Interviewer: What surface does the binder cover on this target, a peptide-methionine (R)-S-oxide reductase from Actinomycetota?

The target sequence is MNTTTSGVYRCRACNADLFRSDAKFDSHCGWPSFYQPSDRDNVILREDRGLGTIRTEVLCGTCGSHLGHVFDDAPQTPTGDRYCINSVSLMLDGQD

The starting 63-residue minibinder is QKYEALRIDEEEFINMTGKPLEDFESISDNPYVLEAIIEKGDYLILGAYNPELGYSYNAFKKL

Co-folded model of the target and the binder:
Amino acid sequence: MNTTTSGVYRCRACNADLFRSDAKFDSHCGWPSFYQPSDRDNVILREDRGLGTIRTEVLCGTCGSHLGHVFDDAPQTPTGDRYCINSVSLMLDGQD
Amino acid sequence: QKYEALRIDEEEFINMTGKPLEDFESISDNPYVLEAIIEKGDYLILGAYNPELGYSYNAFKKL
Repeated sequence: MNTTTSGVYRCRACNADLFRSDAKFDSHCGWPSFYQPSDRDNVILREDRGLGTIRTEVLCGTCGSHLGHVFDDAPQTPTGDRYCINSVSLMLDGQD
Repeated sequence: QKYEALRIDEEEFINMTGKPLEDFESISDNPYVLEAIIEKGDYLILGAYNPELGYSYNAFKKL
């Protein structure tokens, strides 16, 4: 039974369940940050190579939409991860 | 509604929307972030800027 649902952040392009508000934390990056997806199979991680920098791109596992990047620089969180996700790539579902 | 997701660059964004991201009124209430969602024809076009991550542009073609 779903008596108390955290907000679900869904992919704007395909409405797939991607992140939950209870995994959201303030990282001061200006976009929503999460320490884990709703399910690790719901996102795809891809190496994103730039000049002198390698980042890990986060894609929607259903439609391949670019969501943002994940960093391993948040040791204060349960997972140590920081998924920094474009707010326009997400829609918040069912949360007041 | 289903979309085909396409990562685009700034030139493509301007060609599709008519102007650079900076010329749109941002939908974000964060003064350091630019965010725009534009519907044009069969496309939903997203532009975003964040000081840490830089610019990101996406187009979603209606299937």

Designer: It covers a patch of loops and strands around the target's W31. Binder strands 3 and 4 meet that tryptophan, along with F71, C84 and N86. Strand 2 reaches the target's helical S87 and V88, while strand 1 and the following loop lie along its A13, S65 and H66. All structures and effects here come from computed predictions, with nothing measured.

Interviewer: Each round changes the reference, the best design so far. What does Y3F+L46G+N50H+L53E do to the starting binder?

Designer: The prediction is essentially level, so the reference stays. Binder E53 gives up leucine's contacts with target F71 and C84 for a salt bridge to R55 and a hydrogen bond to H69. H50 keeps the bond to the target's C29 backbone, F3 adds a backbone bond to A13, and G46 loses touch with R12 and V88. New polar bonds may offset lost packing.

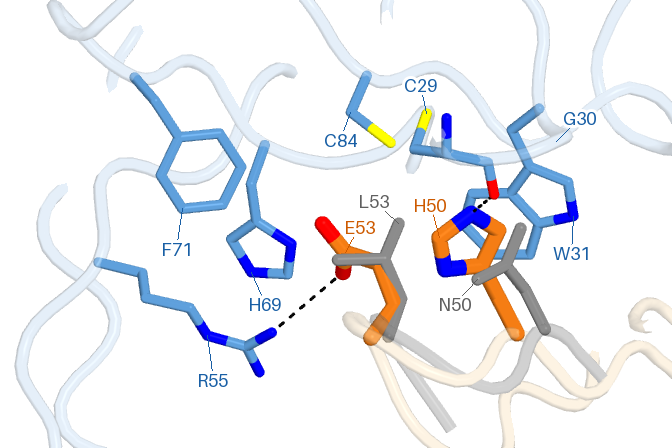
L53E and N50H near target W31, R55 and H69, with old side chains gray, new ones orange and target residues blue. Throughout, dashed lines are the polar contacts of just the one model drawn; the description keeps to bonds found in a majority of the models.

Interviewer: And N50S alone?

Designer: It gives a large predicted gain and becomes the reference. On binder strand 3, asparagine bonded to the target's C29 backbone, whereas serine bonds to W31 and still rests against it. Binder E35 also gains contact with W31, and L53 with H69. The smaller side chain may let its neighbors settle closer.

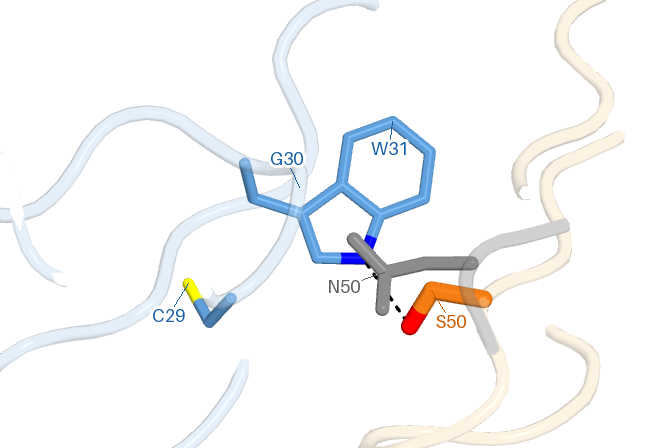
N50S beside target C29, G30 and W31.

Interviewer: What about N30D+L34K+G47P+S56Q?

Designer: That falls far behind in the prediction. Binder Q56 forms hydrogen bonds to target H66 and N86, which serine only grazed. But K34 and P47 lose faint contacts, D30 adds nothing, and binder Y3 loses a backbone bond to target A13. Proline lacks an amide hydrogen and could disturb strand 3, though its effect isn't isolated.

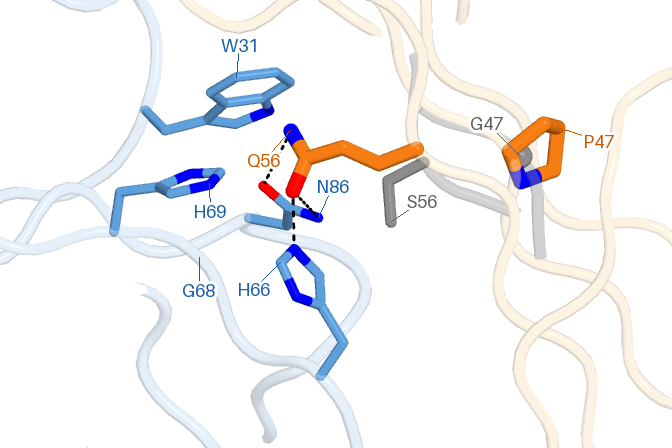
S56Q and G47P with target W31, H66 and N86.

Interviewer: How does A5P+V33I+S50N+F60L fare?

Designer: It is computed to be favorable and takes over as the reference. Binder P5, on strand 1, extends alanine's contact with target S65 to C63. I33 and L60 keep their predecessors' partners, and N50 returns to the C29 backbone. Since serine helped on its own, the other changes may outweigh its removal, or its benefit may depend on context.

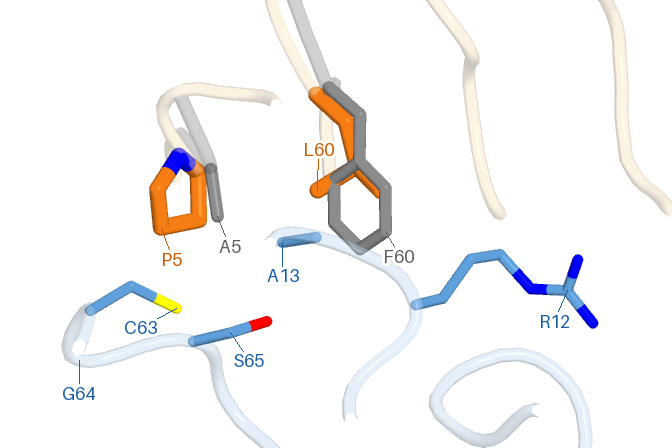
A5P and F60L near target R12, A13, C63 and S65.

Interviewer: Then P5H+N50V?

Designer: By the model, this binder is much less likely to bind. Its H5 gains a bond to the target's H66 backbone but leaves C63. V50 still touches target W31, yet its hydrocarbon side chain cannot bond to C29. Either loss could matter.

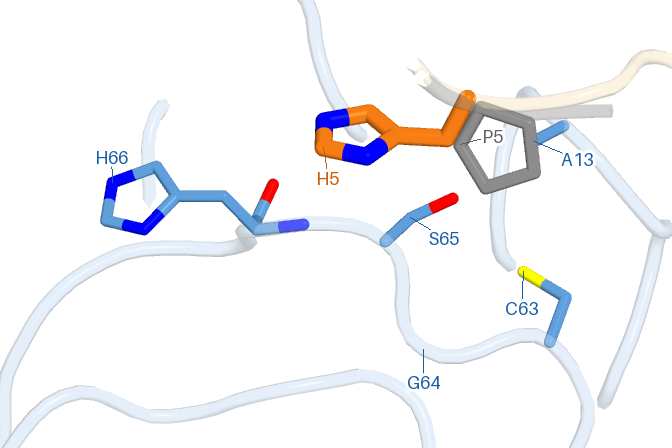
P5H alongside target C63, S65 and H66.

Interviewer: What happens with E4L+A48S+S56E?

Designer: It comes out ahead in the prediction, making it the new reference. Binder S48 keeps alanine's contact with target W31 and adds a hydroxyl that bonds to N86. E56, on strand 4, reaches farther than serine, lying against W31 and H66 and bonding to H66 and N86. Position 4 has no lasting target contact either way, so the polar pair is the likelier explanation.

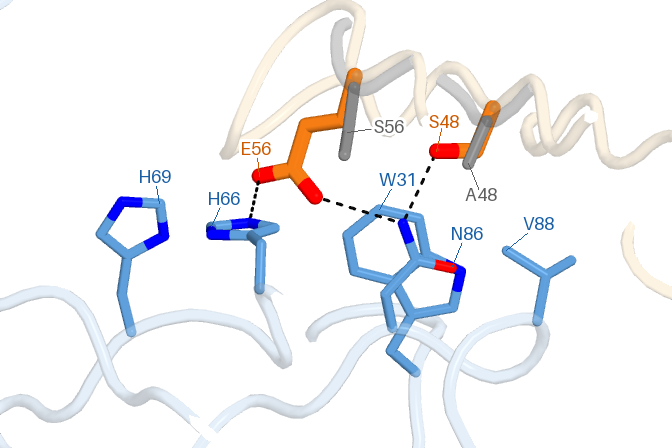
S56E and A48S with target W31, H66 and N86.

Interviewer: And K2W+I33F+E35V+S48N?

Designer: The predicted loss is large. Binder W2 gains contacts around target C14 and C63, and F33 spreads over C29 to W31. However, V35 cannot make glutamate's hydrogen bonds to W31 and S87, and N48 loses both the W31 contact and the N86 bond. The added aromatic surface apparently fails to replace those interactions.

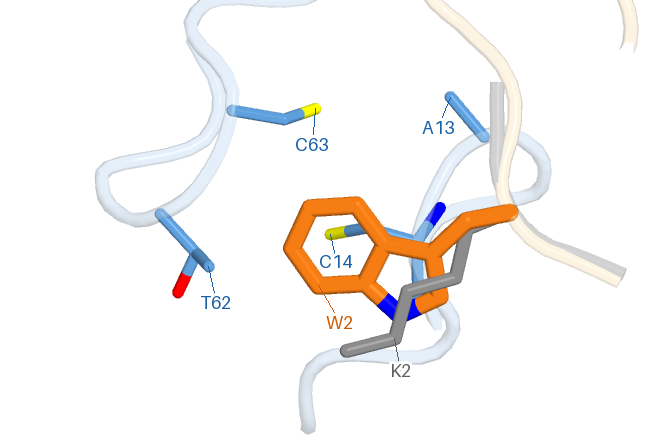
K2W near target A13, C14, T62 and C63.

Interviewer: Where does N50Y+E56Q land?

Designer: Far behind the reference, by the model. Binder Y50 trades the target's C29 backbone for that of S87. Q56 keeps its hydrogen bonds but loses its packing against W31 and H66. Binder E35 and S48 also lose interactions with W31, suggesting that the bulky tyrosine may disrupt this cluster.

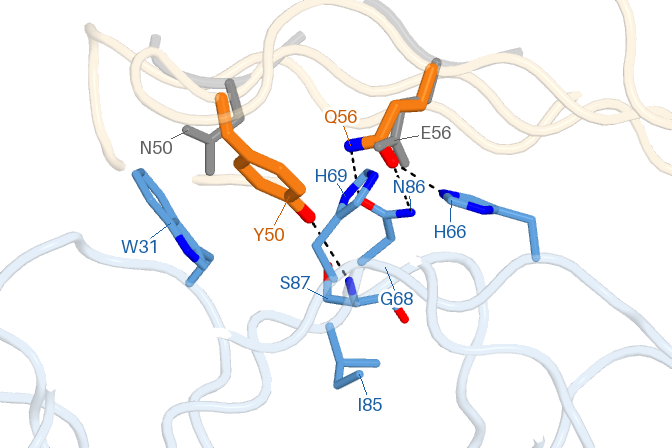
E56Q and N50Y among target W31, H66, N86 and S87.

Interviewer: What does R7N+L53M do?

Designer: It brings a predicted gain, and both changes enter the reference. In the binder loop, N7 gives up arginine's salt bridge to target E57 and bonds to the backbone of G64 and H66. Flexible M53 keeps leucine's contacts with W31, F71 and C84, adding H69 and a backbone bond to R55. Binder P5 now reaches A13, and N58 bonds to S65. Either change could be improving the fit.

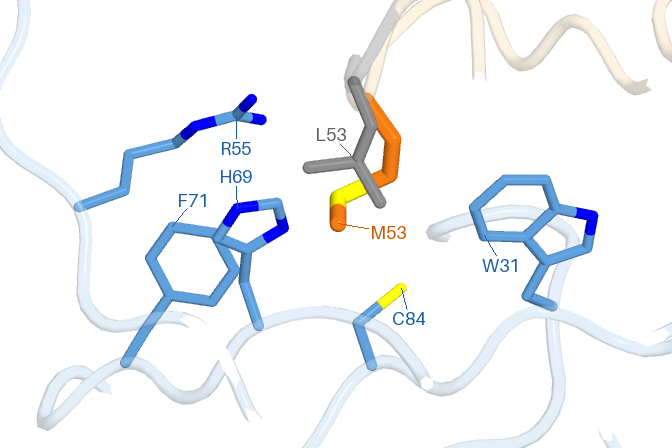
L53M with target W31, R55, H69, F71 and C84.

Interviewer: How about L46F+E56D?

Designer: That is computed to be strongly unfavorable. Binder D56 keeps the charge and the bond to target H66 but loses the one to N86, plausibly because it is shorter. F46 meets R12 and V88 as leucine did, but its bulk may crowd binder E35, which loses contact with V88.

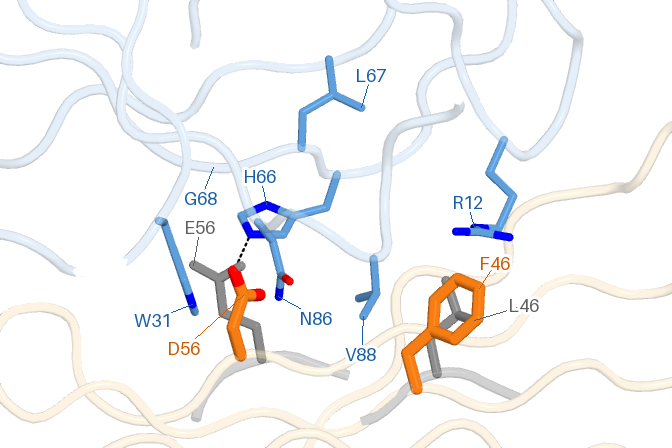
E56D and L46F near target R12, H66, N86 and V88.

Interviewer: And N7L+M53W?

Designer: The pair trails badly in the prediction. Binder L7 has no polar side chain for the target's G64 and H66 backbone, and makes no lasting contact. W53 picks up G68 but loses F71 and the R55 bond, so its rigid rings may fit less well than methionine.

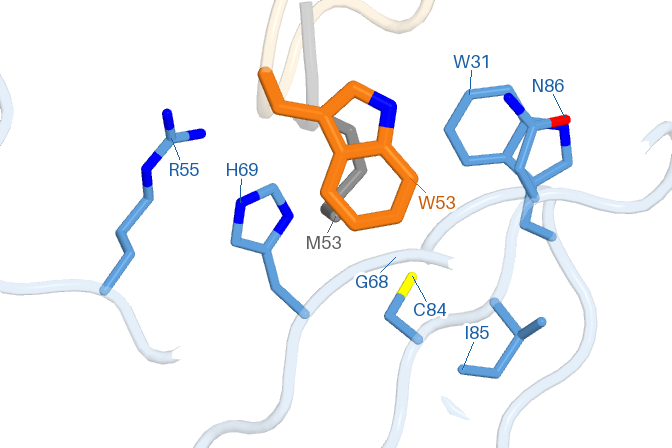
M53W beside target W31, R55, G68 and H69.

Interviewer: What comes of N7R+N50S?

Designer: It is a predicted loss. Binder R7 regains the salt bridge to target E57 at the cost of asparagine's backbone bonds. S50 leaves C29 and this time makes no hydrogen bond to W31, while binder E35 loses its own. Serine's earlier benefit may depend on its surroundings, or arginine may mask it.

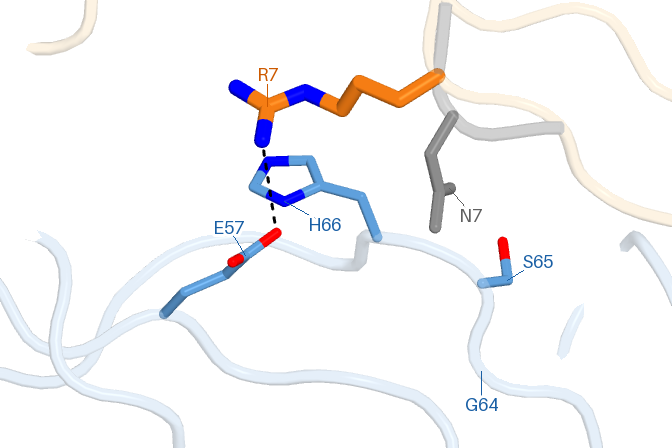
N7R with target E57, G64, S65 and H66.

Interviewer: And N7R+L46F+E56K?

Designer: Binding is much less likely, by the model. Binder R7 again pairs with target E57 but also sits near the target's R46, a like charge. K56 reverses glutamate's charge and keeps the H66 bond while losing the N86 bond, as aspartate did. F46 finds no new partners. Any of these could contribute.

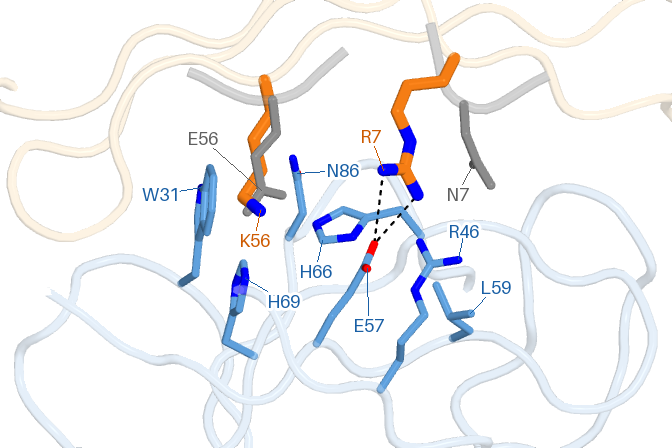
E56K and N7R near target R46, E57, H66 and N86.

Interviewer: What about M53F+E56S+L60Y?

Designer: Together they give a large predicted loss. Binder S56 seems too short to bond to target H66 and N86. F53 gains C29 but loses H69 and the R55 bond, while Y60 swaps R12 for S65. Binder strand 1 also loosens, with Y3 losing its backbone bond to A13.

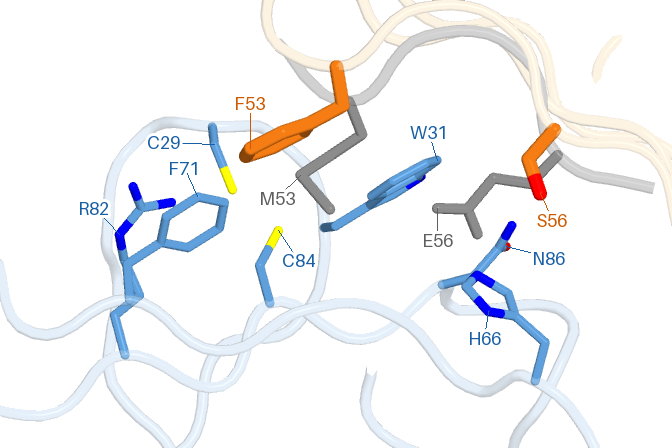
M53F and E56S with target C29, W31, H66, F71 and N86.

Interviewer: How does L44I+N50R+E52Q+L60R do?

Designer: It comes out far behind, and the model cannot place the binder reliably, so its contacts can't be read. Chemically, Q52 removes the charge that paired with target R82, R50 puts a long cation beside W31, and R60 puts another near R12. These are only possible causes.

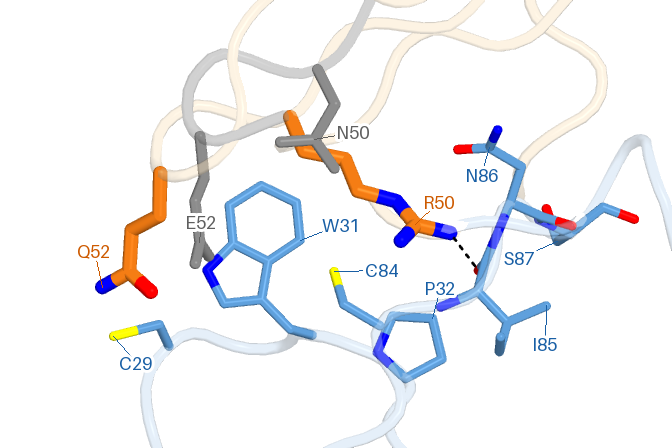
N50R and E52Q with target C29, W31 and N86.

Interviewer: And I33V by itself?

Designer: It is computed to be strongly unfavorable. Both residues touch target G30 from a binder loop, so the local contacts don't explain it. Elsewhere, binder N7 loses its backbone bonds and P5 leaves A13. Isoleucine's extra carbon may help set the binder's overall position.

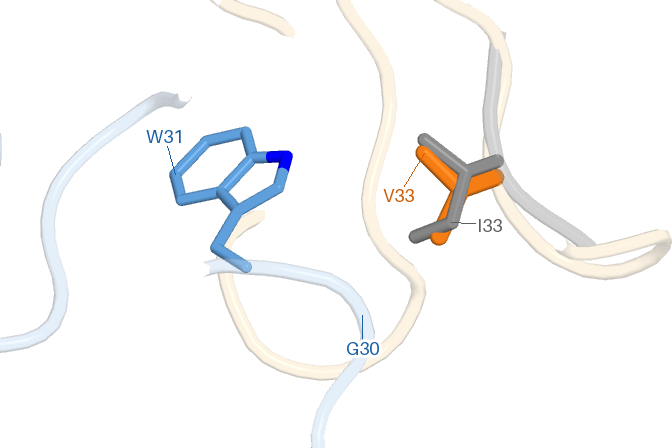
I33V next to target G30 and W31.

Interviewer: What does Y3M+P5K do?

Designer: The model makes it far less likely to bind. Binder M3 keeps the backbone bond to target A13 and adds contact with R12, but K5 leaves A13 and C63 for H66. Binder N7 and N58 lose their hydrogen bonds too. Compact proline may seat this edge better than a long, charged chain.

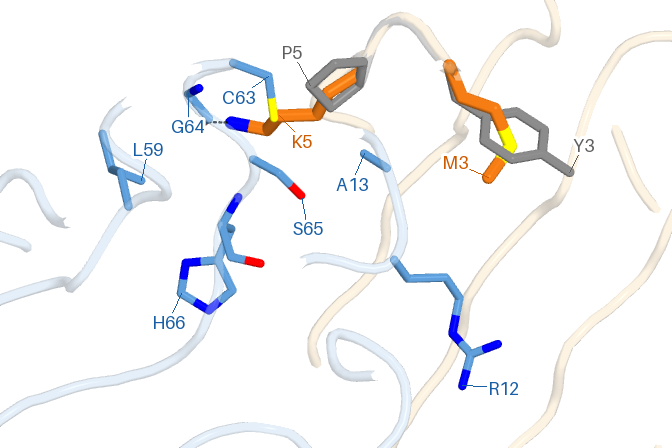
P5K and Y3M along target R12, A13, C63, S65 and H66.

Interviewer: Which design is best overall?

Designer: The reference reached with R7N+L53M. It carries E4L+A5P+R7N+V33I+A48S+L53M+S56E+F60L, and is far ahead of the start in the prediction, with a confidently modelled interface.

Its sequence is QKYLPLNIDEEEFINMTGKPLEDFESISDNPYILEAIIEKGDYLILGSYNPEMGYEYNALKKL

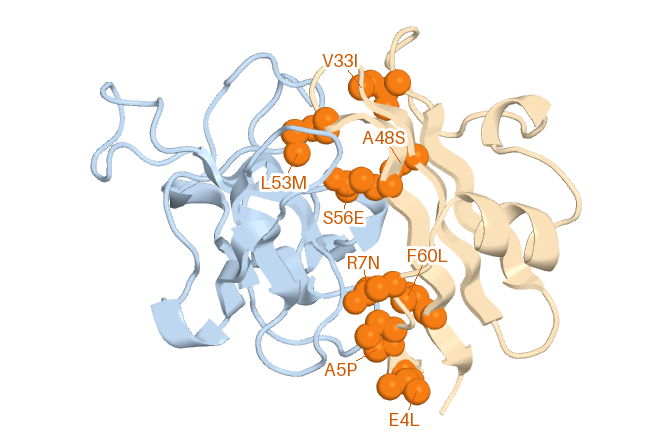
The final complex, with the target pale blue, the binder pale orange and side chains that differ from the start as orange spheres.

Interviewer: So what does this target want from a binder?

Designer: The predictions favor close packing around target W31, ringed by hydrogen bonds. That means a flexible hydrophobic residue at binder position 53, as methionine provides, and small polar residues at 48 and 50 for target N86 and C29. Serine at 50 helps in one setting, but the best design has asparagine. Binder E35 bonds to W31 and S87, E56 spans H66 and N86, and E52 pairs with R82.

Along the edge, they favor the binder's compact P5, N7 for the target's G64 and H66 backbone, and Y3 with its backbone bond to A13. Aliphatic side chains suit binder positions 33, 37, 46 and 60, against target G30, V88, R12 and A13.

They disfavor valine at binder position 33 and, less certainly, aromatics at 46 or 53, tyrosine, valine or arginine at 50, larger residues at 5, and replacing E35 or E56. Those latter changes all come in combinations, so their individual effects remain inferences.